# Designing a Minibinder for a Cysteine-Rich CPCC Domain

The target is a cysteine-rich CPCC domain-containing protein from Paenibacillus, named for the Cys-Pro-Cys-Cys motif in its chain.

Target sequence: MKHYCPVCGFPDLDEKPYIKNSEAGSFDICPCCAFHFGYNPKHTIPEYRFSWIKNGAEWLSEEDKPNDWRLEMQLKNLGITLE

The site combines a greasy surface with an acidic rim. F27, I29 and A34 lie on strands, while I19, Y39 and L60 sit in loops nearby. Around them are the acids E15, D28, E58 and E63. The binder is a 66-residue minibinder that meets this surface with three helices.

Starting design: QKLSKKEKRILIKRIIKIIRKHDEIQIEKQYEENGGDIELYEELLRKMERVSTKRLVKFAERILRQ

Computed backbone of the complex, before any changes:
């Protein structure tokens, strides 16, 4: 089963980012935004997302980036629009 | 920027060790905060061990680049 990254909306995480509603993270690293669940503090997700977008929404693992990738479409997975 | 390929590999390994140490500390913290839940503790250890080595190396490379 695949899971969404709560930072950038990447849809194919192999592990659930967090156990229930806790800080107990998977310790996985999103291949898109590079957020490290359990290492990077959960409360920093909004500011990490903003910074990541501001810096060009760079992928950690370029080989995992879809050919027709669009930032706006991925953020819709989180209910976020860029306005 | 002046670092040789060998020096970069050494530093990446050190960064990964630091990240792993931090992760272990977080696991201990979660264990304590959840009343000594041994099943949670063991699950978190398994999750930490399952983290992709490739992604961890890439993450460390990005830290070193900065």
């Amino acid at each position: 089963m695949k899971h969404y990254c709560p930072v950038c909306g990447f849809p194919d995480l192999d592990e659930k980012p967090y156990i229930k509603n806790s800080e107990a993270g998977s310790f996985d690293i999103c291949p898109c935004c590079a957020f490290h669940f359990g290492y990077n503090p959960k409360h920093t997700i909004p500011e990490y997302r903003f910074s990541w977008i501001k810096n060009g929404a760079e992928w950690l693992s370029e080989e995992d980036k879809p050919n027709d990738w669009r930032l706006e479409m991925q953020l819709k997975n989180l209910g976020i629009t860029l306005e | 920027q002046k670092l040789s390929k060998k020096e970069k590999r050494i530093l990446i390994k050190r960064i990964i060790k630091i990240i792993r140490k931090h992760d272990e500390i977080q696991i201990e913290k979660q264990y304590e905060e959840n009343g000594g839940d041994i099943e949670l503790y063991e699950e978190l250890l398994r999750k930490m061990e399952r983290v992709s080595t490739k992604r961890l190396v890439k993450f460390a490379e990005r830290i070193l680049r900065q």

Both the structures and the effects below are computed: each effect rests on how a structure prediction model rates the interface, and nothing here is measured. Each variant is compared with the parent, meaning the best design so far.

## Q26R, R55K and R62E

Problem: In the parent, binder Q26 on helix 1 lies against target F27. On helix 3, binder R55 forms a salt bridge with target D28, hydrogen-bonds to the backbone of I29 and touches I29 and P31. Binder R62 hydrogen-bonds to the backbone of target W59 and touches L60. What happens if these become arginine, lysine and glutamate?

Solution: The variant is predicted to diminish binding greatly, so the parent stays. The new side chains have no reliable modelled positions. One likely factor is charge: R62E puts an acid near target E58. The three changes cannot be separated.

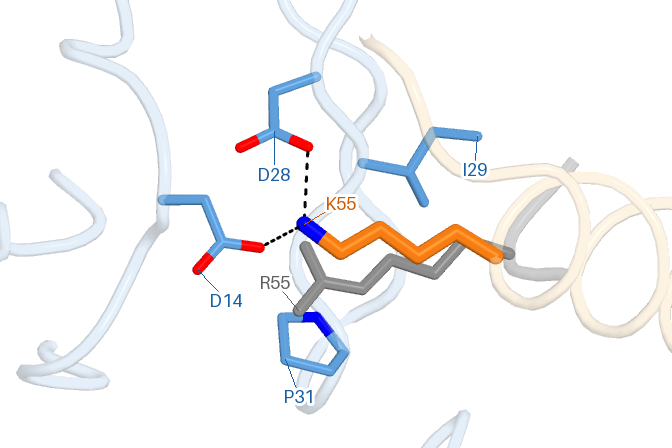
Close-up of R55K, with the old side chain gray, the new one orange, and target residues D14, D28, I29 and P31 blue. Dashes in these pictures mark polar contacts in a single prediction; the description keeps to bonds found in a majority of the models.

## S52P

Problem: Binder S52 sits in the loop between helices 2 and 3 and has no lasting contact with the target. Does a rigid proline matter here?

Solution: Hardly at all: the change is computed to be neutral, and the parent is kept. P52 does not touch the target either. Nearby, binder V51 loses F27, L56 loses I29 and F59 loses Y39, so the contacts alone do not explain why the prediction holds steady.

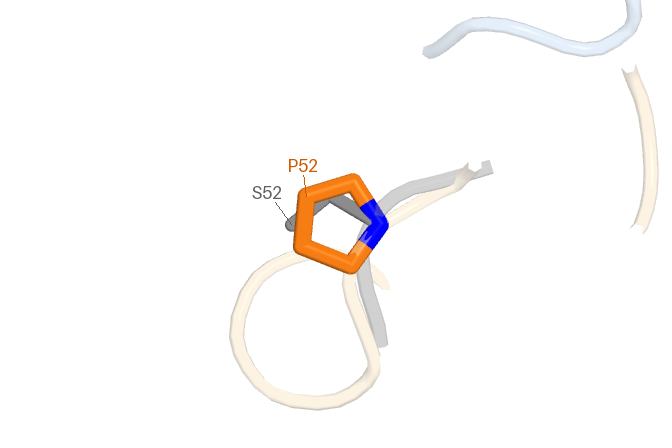
Close-up of S52P, where no target residue is close enough to be drawn.

## Q26I and Q30E

Problem: Both positions are on helix 1. Binder Q26 touches target F27, and Q30 touches A24. Can one become greasy and the other acidic?

Solution: Together they are expected to make little difference, and neither is carried forward. I26 still meets F27 and E30 still meets A24. The preserved contacts are consistent with the flat result, though opposing effects could be hidden in the pair.

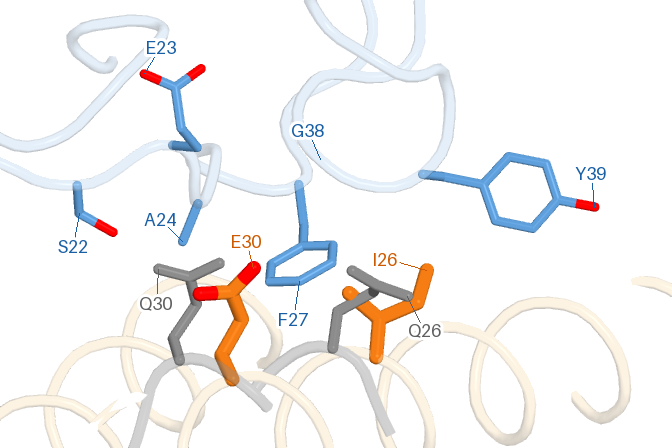
Close-up of Q26I and Q30E near target residues S22, E23, A24, F27, G38 and Y39.

## E43D, L56M and K58N

Problem: Binder E43 on helix 2 makes only marginal contact with target I19. On helix 3, L56 rests on I29, while K58 touches L60 and S61 and pairs with the acid E63. What do these three substitutions do?

Solution: The variant is computed to be unfavorable, and the parent is unchanged. None of the new side chains is placed with confidence. Neutral N58 cannot keep the salt bridge to E63, which may contribute, but the combination assigns no blame.

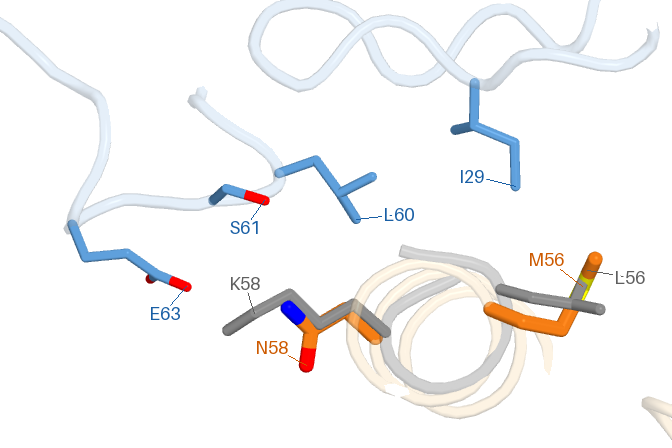
Close-up of K58N and L56M near target residues I29, L60, S61 and E63.

## R50Q and R62Q

Problem: Binder R50 on helix 2 forms a salt bridge with target E15. Binder R62 on helix 3 hydrogen-bonds to the backbone of W59 and touches L60. Can glutamine, polar but uncharged, stand in for both?

Solution: This is expected to hurt binding, so both arginines remain. The model gives no dependable placement for either glutamine. The likely cost is lost positive charge beside an acidic rim, though the pair does not show which arginine matters more.

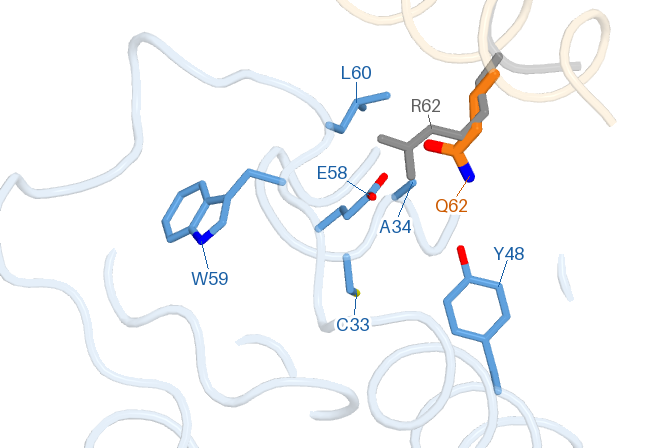
Close-up of R62Q near target residues C33, A34, Y48, E58, W59 and L60.

## L40M, L44A and R65N

Problem: On helix 2, binder L40 touches target I19, and L44 reaches I19, A24 and F27. At the end of helix 3, R65 forms a salt bridge with E58. What if all three are replaced?

Solution: Binding is predicted to diminish, and the parent stands. The new contacts are unresolved. Alanine is much smaller than leucine, so L44A probably gives up greasy contact, but the losses at the other two positions cannot be excluded as causes.

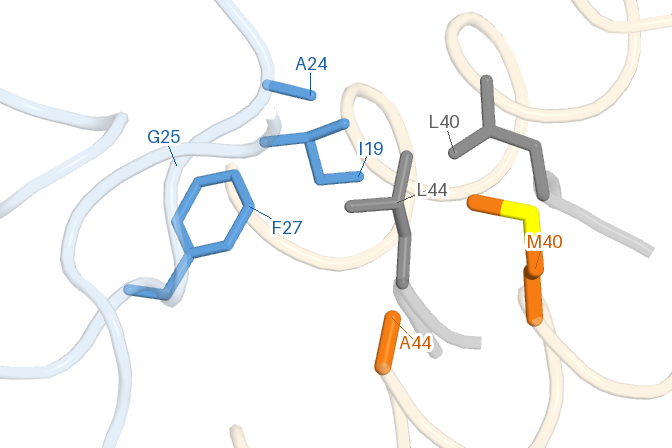
Close-up of L44A and L40M near target residues I19, A24, G25 and F27.

## K29Y and K58L

Problem: Binder K29 on helix 1 has no steady target contact. Binder K58 on helix 3 touches L60 and S61 and holds a salt bridge with E63. Is it worth trading that charge for leucine, with tyrosine at 29?

Solution: The pair is predicted to boost binding, and both changes enter the new parent. L58 still touches L60 and S61 but gives up the salt bridge; Y29 remains without a steady contact. A nonpolar side chain probably suits target L60 well, although the pair does not isolate K58L.

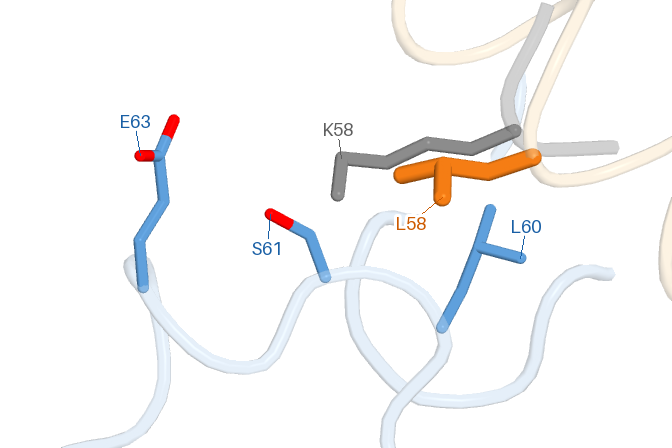
Close-up of K58L near target residues L60, S61 and E63.

## D23S, L40M and L44Y

Problem: Binder D23 on helix 1 touches target F27. On helix 2, L40 now meets I19 and K20, and L44 meets I19 and F27. How do serine, methionine and tyrosine fare in their places?

Solution: Badly: the variant is computed to be strongly unfavorable, and the parent is retained. S23 keeps F27, M40 has no steady contact, and Y44 touches I19 and A24 but not F27. Bulky, partly polar tyrosine may fit poorly where leucine sat, but three changes are entangled.

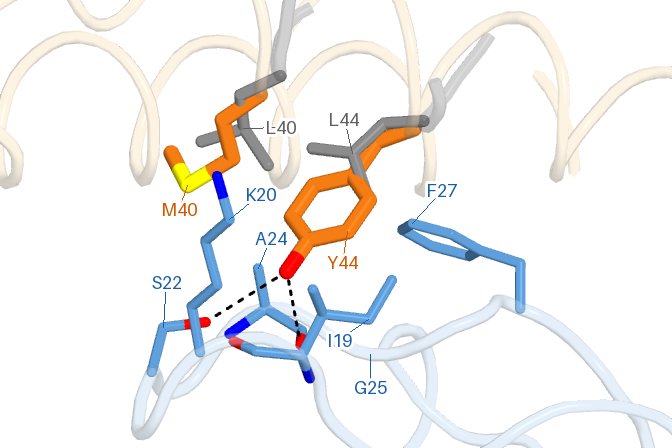
Close-up of L44Y and L40M near target residues I19, K20, S22, A24, G25 and F27.

## D23M

Problem: Binder D23 places an acid against the aromatic ring of target F27. What if methionine replaces it, with nothing else altered?

Solution: The change is expected to help greatly, and M23 joins the parent. It touches both F27 and H36. Elsewhere, binder H22 gains a hydrogen bond to Y39, and K54 gains contact with E63. Because this is a single change, the predicted gain belongs to it; a long, nonpolar side chain probably suits F27 better than a charged one.

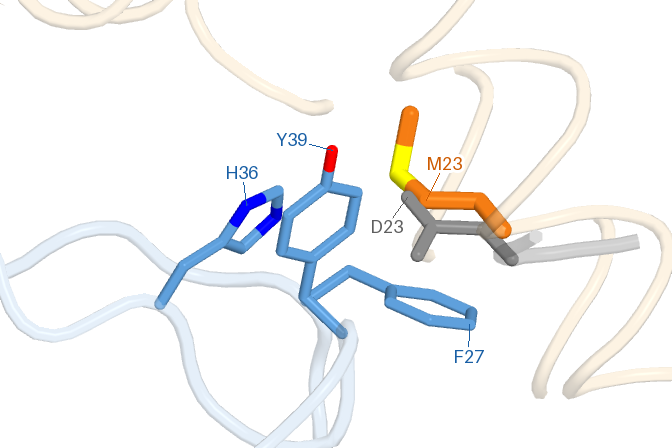
Close-up of D23M near target residues F27, H36 and Y39.

## I19E and L58K

Problem: Binder I19 on helix 1 rests on target Y39, and L58 on helix 3 touches L60 and S61. What if the first becomes acidic and the second returns to lysine?

Solution: Binding is predicted to diminish greatly, so I19 and L58 stay. E19 still meets Y39, and K58 regains its salt bridge with E63. Binder L40 loses K20, K54 loses E63 and F59 loses A34. The regained salt bridge evidently does not rescue the pair, perhaps because charge replaces greasy surface at both positions.

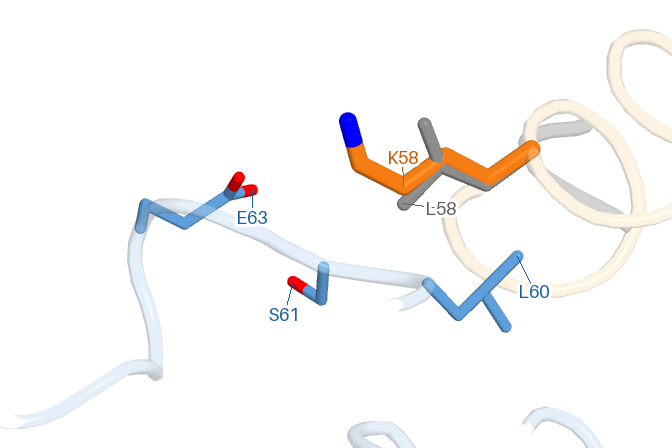
Close-up of L58K near target residues L60, S61 and E63.

## M48R

Problem: Binder M48 on helix 2 touches target F27. Can arginine take over that contact?

Solution: Not well: this single change is computed to be unfavorable, and M48 remains. R48 still touches F27. Binder L40 gains I19 but loses K20, L44 gains A24, Q30 loses a hydrogen bond to the backbone of E23, and K54 loses E63. A likely reason is that a charged side chain is a poor match for F27.

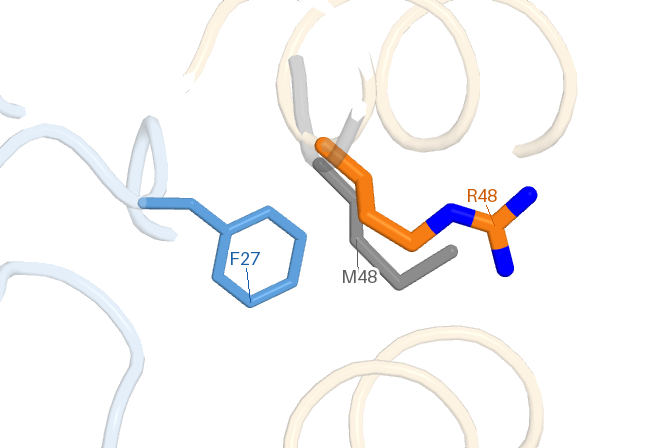
Close-up of M48R near target residue F27.

## H22D, Q26I and M48A

Problem: On helix 1, binder H22 touches and hydrogen-bonds to target Y39, while Q26 touches F27. On helix 2, M48 also touches F27. Does this set of aspartate, isoleucine and alanine work?

Solution: It is expected to help, and all three changes enter the parent. D22 still touches Y39 without the hydrogen bond, I26 reaches both F27 and Y39, and A48 keeps F27. M23 loses H36, and K54 loses E63. Nonpolar I26 may favor the two aromatic residues, but the gain belongs only to the set.

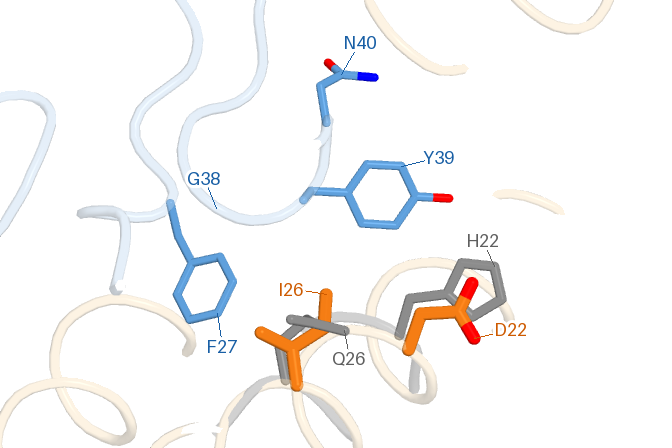
Close-up of Q26I and H22D near target residues F27, G38, Y39 and N40.

## L40R and L58V

Problem: Binder L40 on helix 2 touches target I19 and A24; L58 on helix 3 touches L60 and S61. Can arginine and the shorter valine replace these leucines?

Solution: The variant is predicted to diminish binding greatly, and the parent is untouched. R40 keeps only I19, and V58 keeps only L60. D22 gains a hydrogen bond to Y39, but I26 loses F27 and R62 loses its salt bridge with E58. Reduced contact at both edited positions is a plausible cause, with the shares unknown.

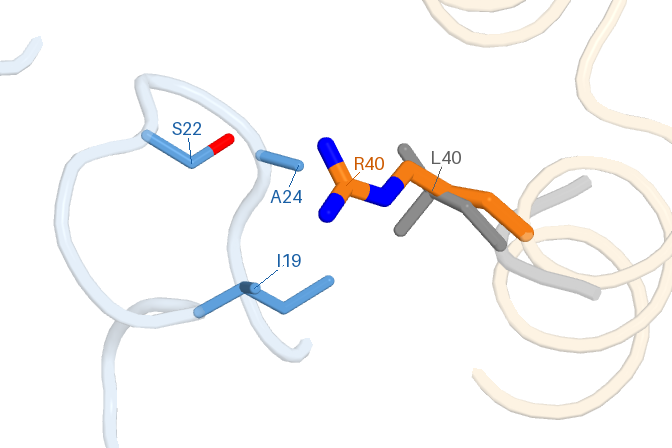
Close-up of L40R near target residues I19, S22 and A24.

## I19V and I25K

Problem: Binder I19 rests on target Y39, while I25, also on helix 1, has no steady target contact. Do valine and lysine change the picture?

Solution: The prediction barely moves, so the parent stays as it is. V19 still touches Y39, and K25 still has no steady contact. Valine is nonpolar like isoleucine, which probably helps it stand in.

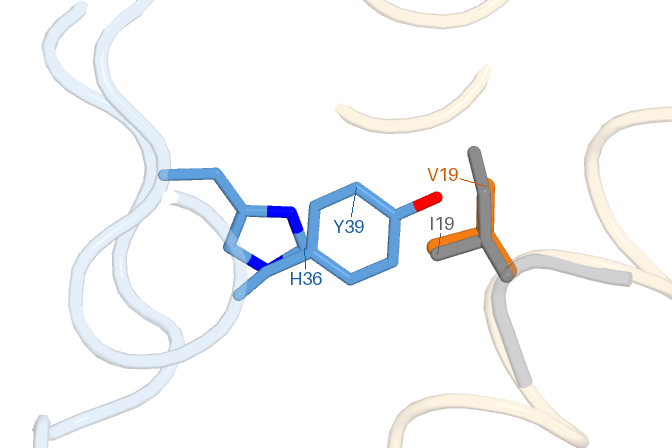
Close-up of I19V near target residues H36 and Y39.

## L44F and R55I

Problem: Binder L44 on helix 2 touches target I19, A24 and F27. Binder R55 on helix 3 pairs with D28, hydrogen-bonds to the backbone of I29 and touches I29 and P31. Could both be exchanged for other nonpolar residues?

Solution: This is computed to be strongly unfavorable, and neither change is kept. Neither new side chain has a trustworthy position. Isoleucine cannot form R55's salt bridge with D28, a likely part of the loss, but L44F may contribute too.

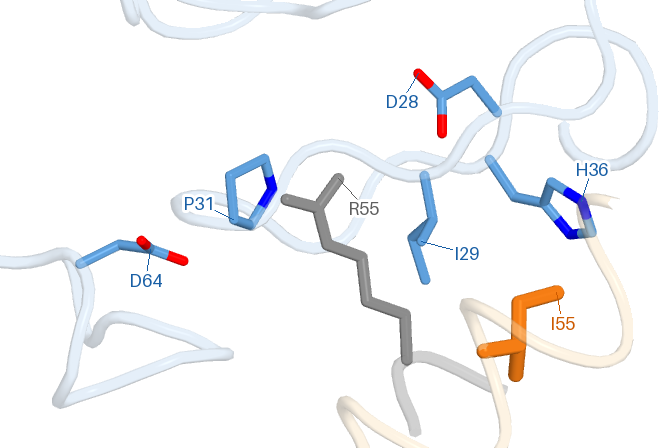
Close-up of R55I near target residues D28, I29, P31, H36 and D64.

## M23I, I26Q and E43L

Problem: On helix 1, binder M23 touches target F27, and I26 touches F27 and Y39. On helix 2, E43 touches I19. What happens when isoleucine, glutamine and leucine take these places?

Solution: The set is expected to hurt binding, and the parent holds. I23 touches F27 and Y39, Q26 keeps only F27, and L43 keeps I19. D22 gains a hydrogen bond to Y39, while A48 loses F27. These mixed gains and losses do not identify a cause.

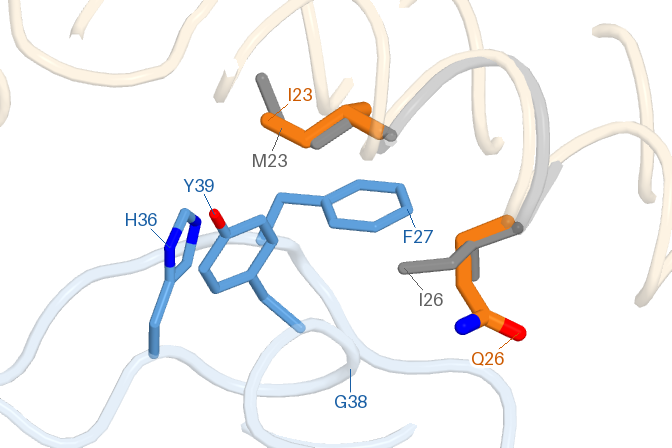
Close-up of M23I and I26Q near target residues F27, H36, G38 and Y39.

## L58I and R62L

Problem: Both positions are on helix 3. Binder L58 touches target L60 and S61. Binder R62 touches A34 and L60, forms a salt bridge with E58 and hydrogen-bonds to the backbone of W59. Can two nonpolar replacements do the same work?

Solution: They are predicted to diminish binding greatly, and the parent is kept. I58 touches only L60, and L62 makes just faint contact with A34 and Y48. D22 gains a hydrogen bond to Y39. Losing R62's charge opposite E58 is a likely cost, though L58I may add to it.

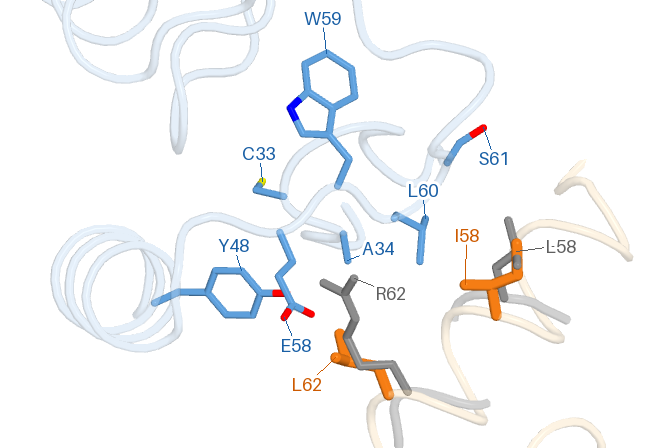
Close-up of R62L and L58I near target residues C33, A34, Y48, E58, W59, L60 and S61.

## The best design

The best design carries H22D, D23M, Q26I, K29Y, M48A and K58L. It is computed to be far more favorable than the start, but whether it really binds is unknown.

Final design: QKLSKKEKRILIKRIIKIIRKDMEIIIEYQYEENGGDIELYEELLRKAERVSTKRLVLFAERILRQ

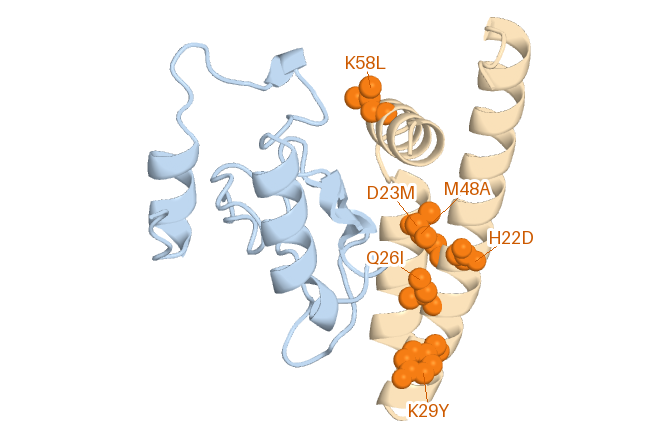
The whole final complex, with the target pale blue, the binder pale orange, and the side chains that differ from the start shown as orange spheres.

## What this target wants from a binder

The predictions favor a nonpolar center. The clearest lesson is at binder position 23, where methionine against target F27 far outperforms aspartate. Position 48 also faces F27: arginine alone is unfavorable there, while alanine is tolerated within a favorable set. Isoleucine at 26 appears in one neutral and one favorable set, so its own benefit remains unproven.

Around target I19, A24 and F27, keeping leucine at binder positions 40 and 44 is the safer choice. Every replacement tried there belongs to an unfavorable variant, but always alongside other changes. At position 19, facing Y39, valine is accepted in a neutral pair, whereas glutamate appears in a strongly unfavorable one.

Leucine also looks best at position 58, against L60 and S61. Lysine, valine and isoleucine each accompany a large predicted loss when they replace it, though never alone.

The rim calls for positive charge. Arginine at 55 faces D28, and arginine at 62 faces E58; every variant that replaces either is unfavorable, though always in combination. R50 facing E15 and R65 facing E58 have similar, thinner support. K47 and K54 pair with E15 and E63 in the final model, but neither was varied.

What to avoid, then, is charge against F27, and probably the loss of the arginines that meet the acidic rim. A preserved contact is not enough by itself: several unfavorable variants still touch the same target residues, so the kind of side chain making the contact matters too.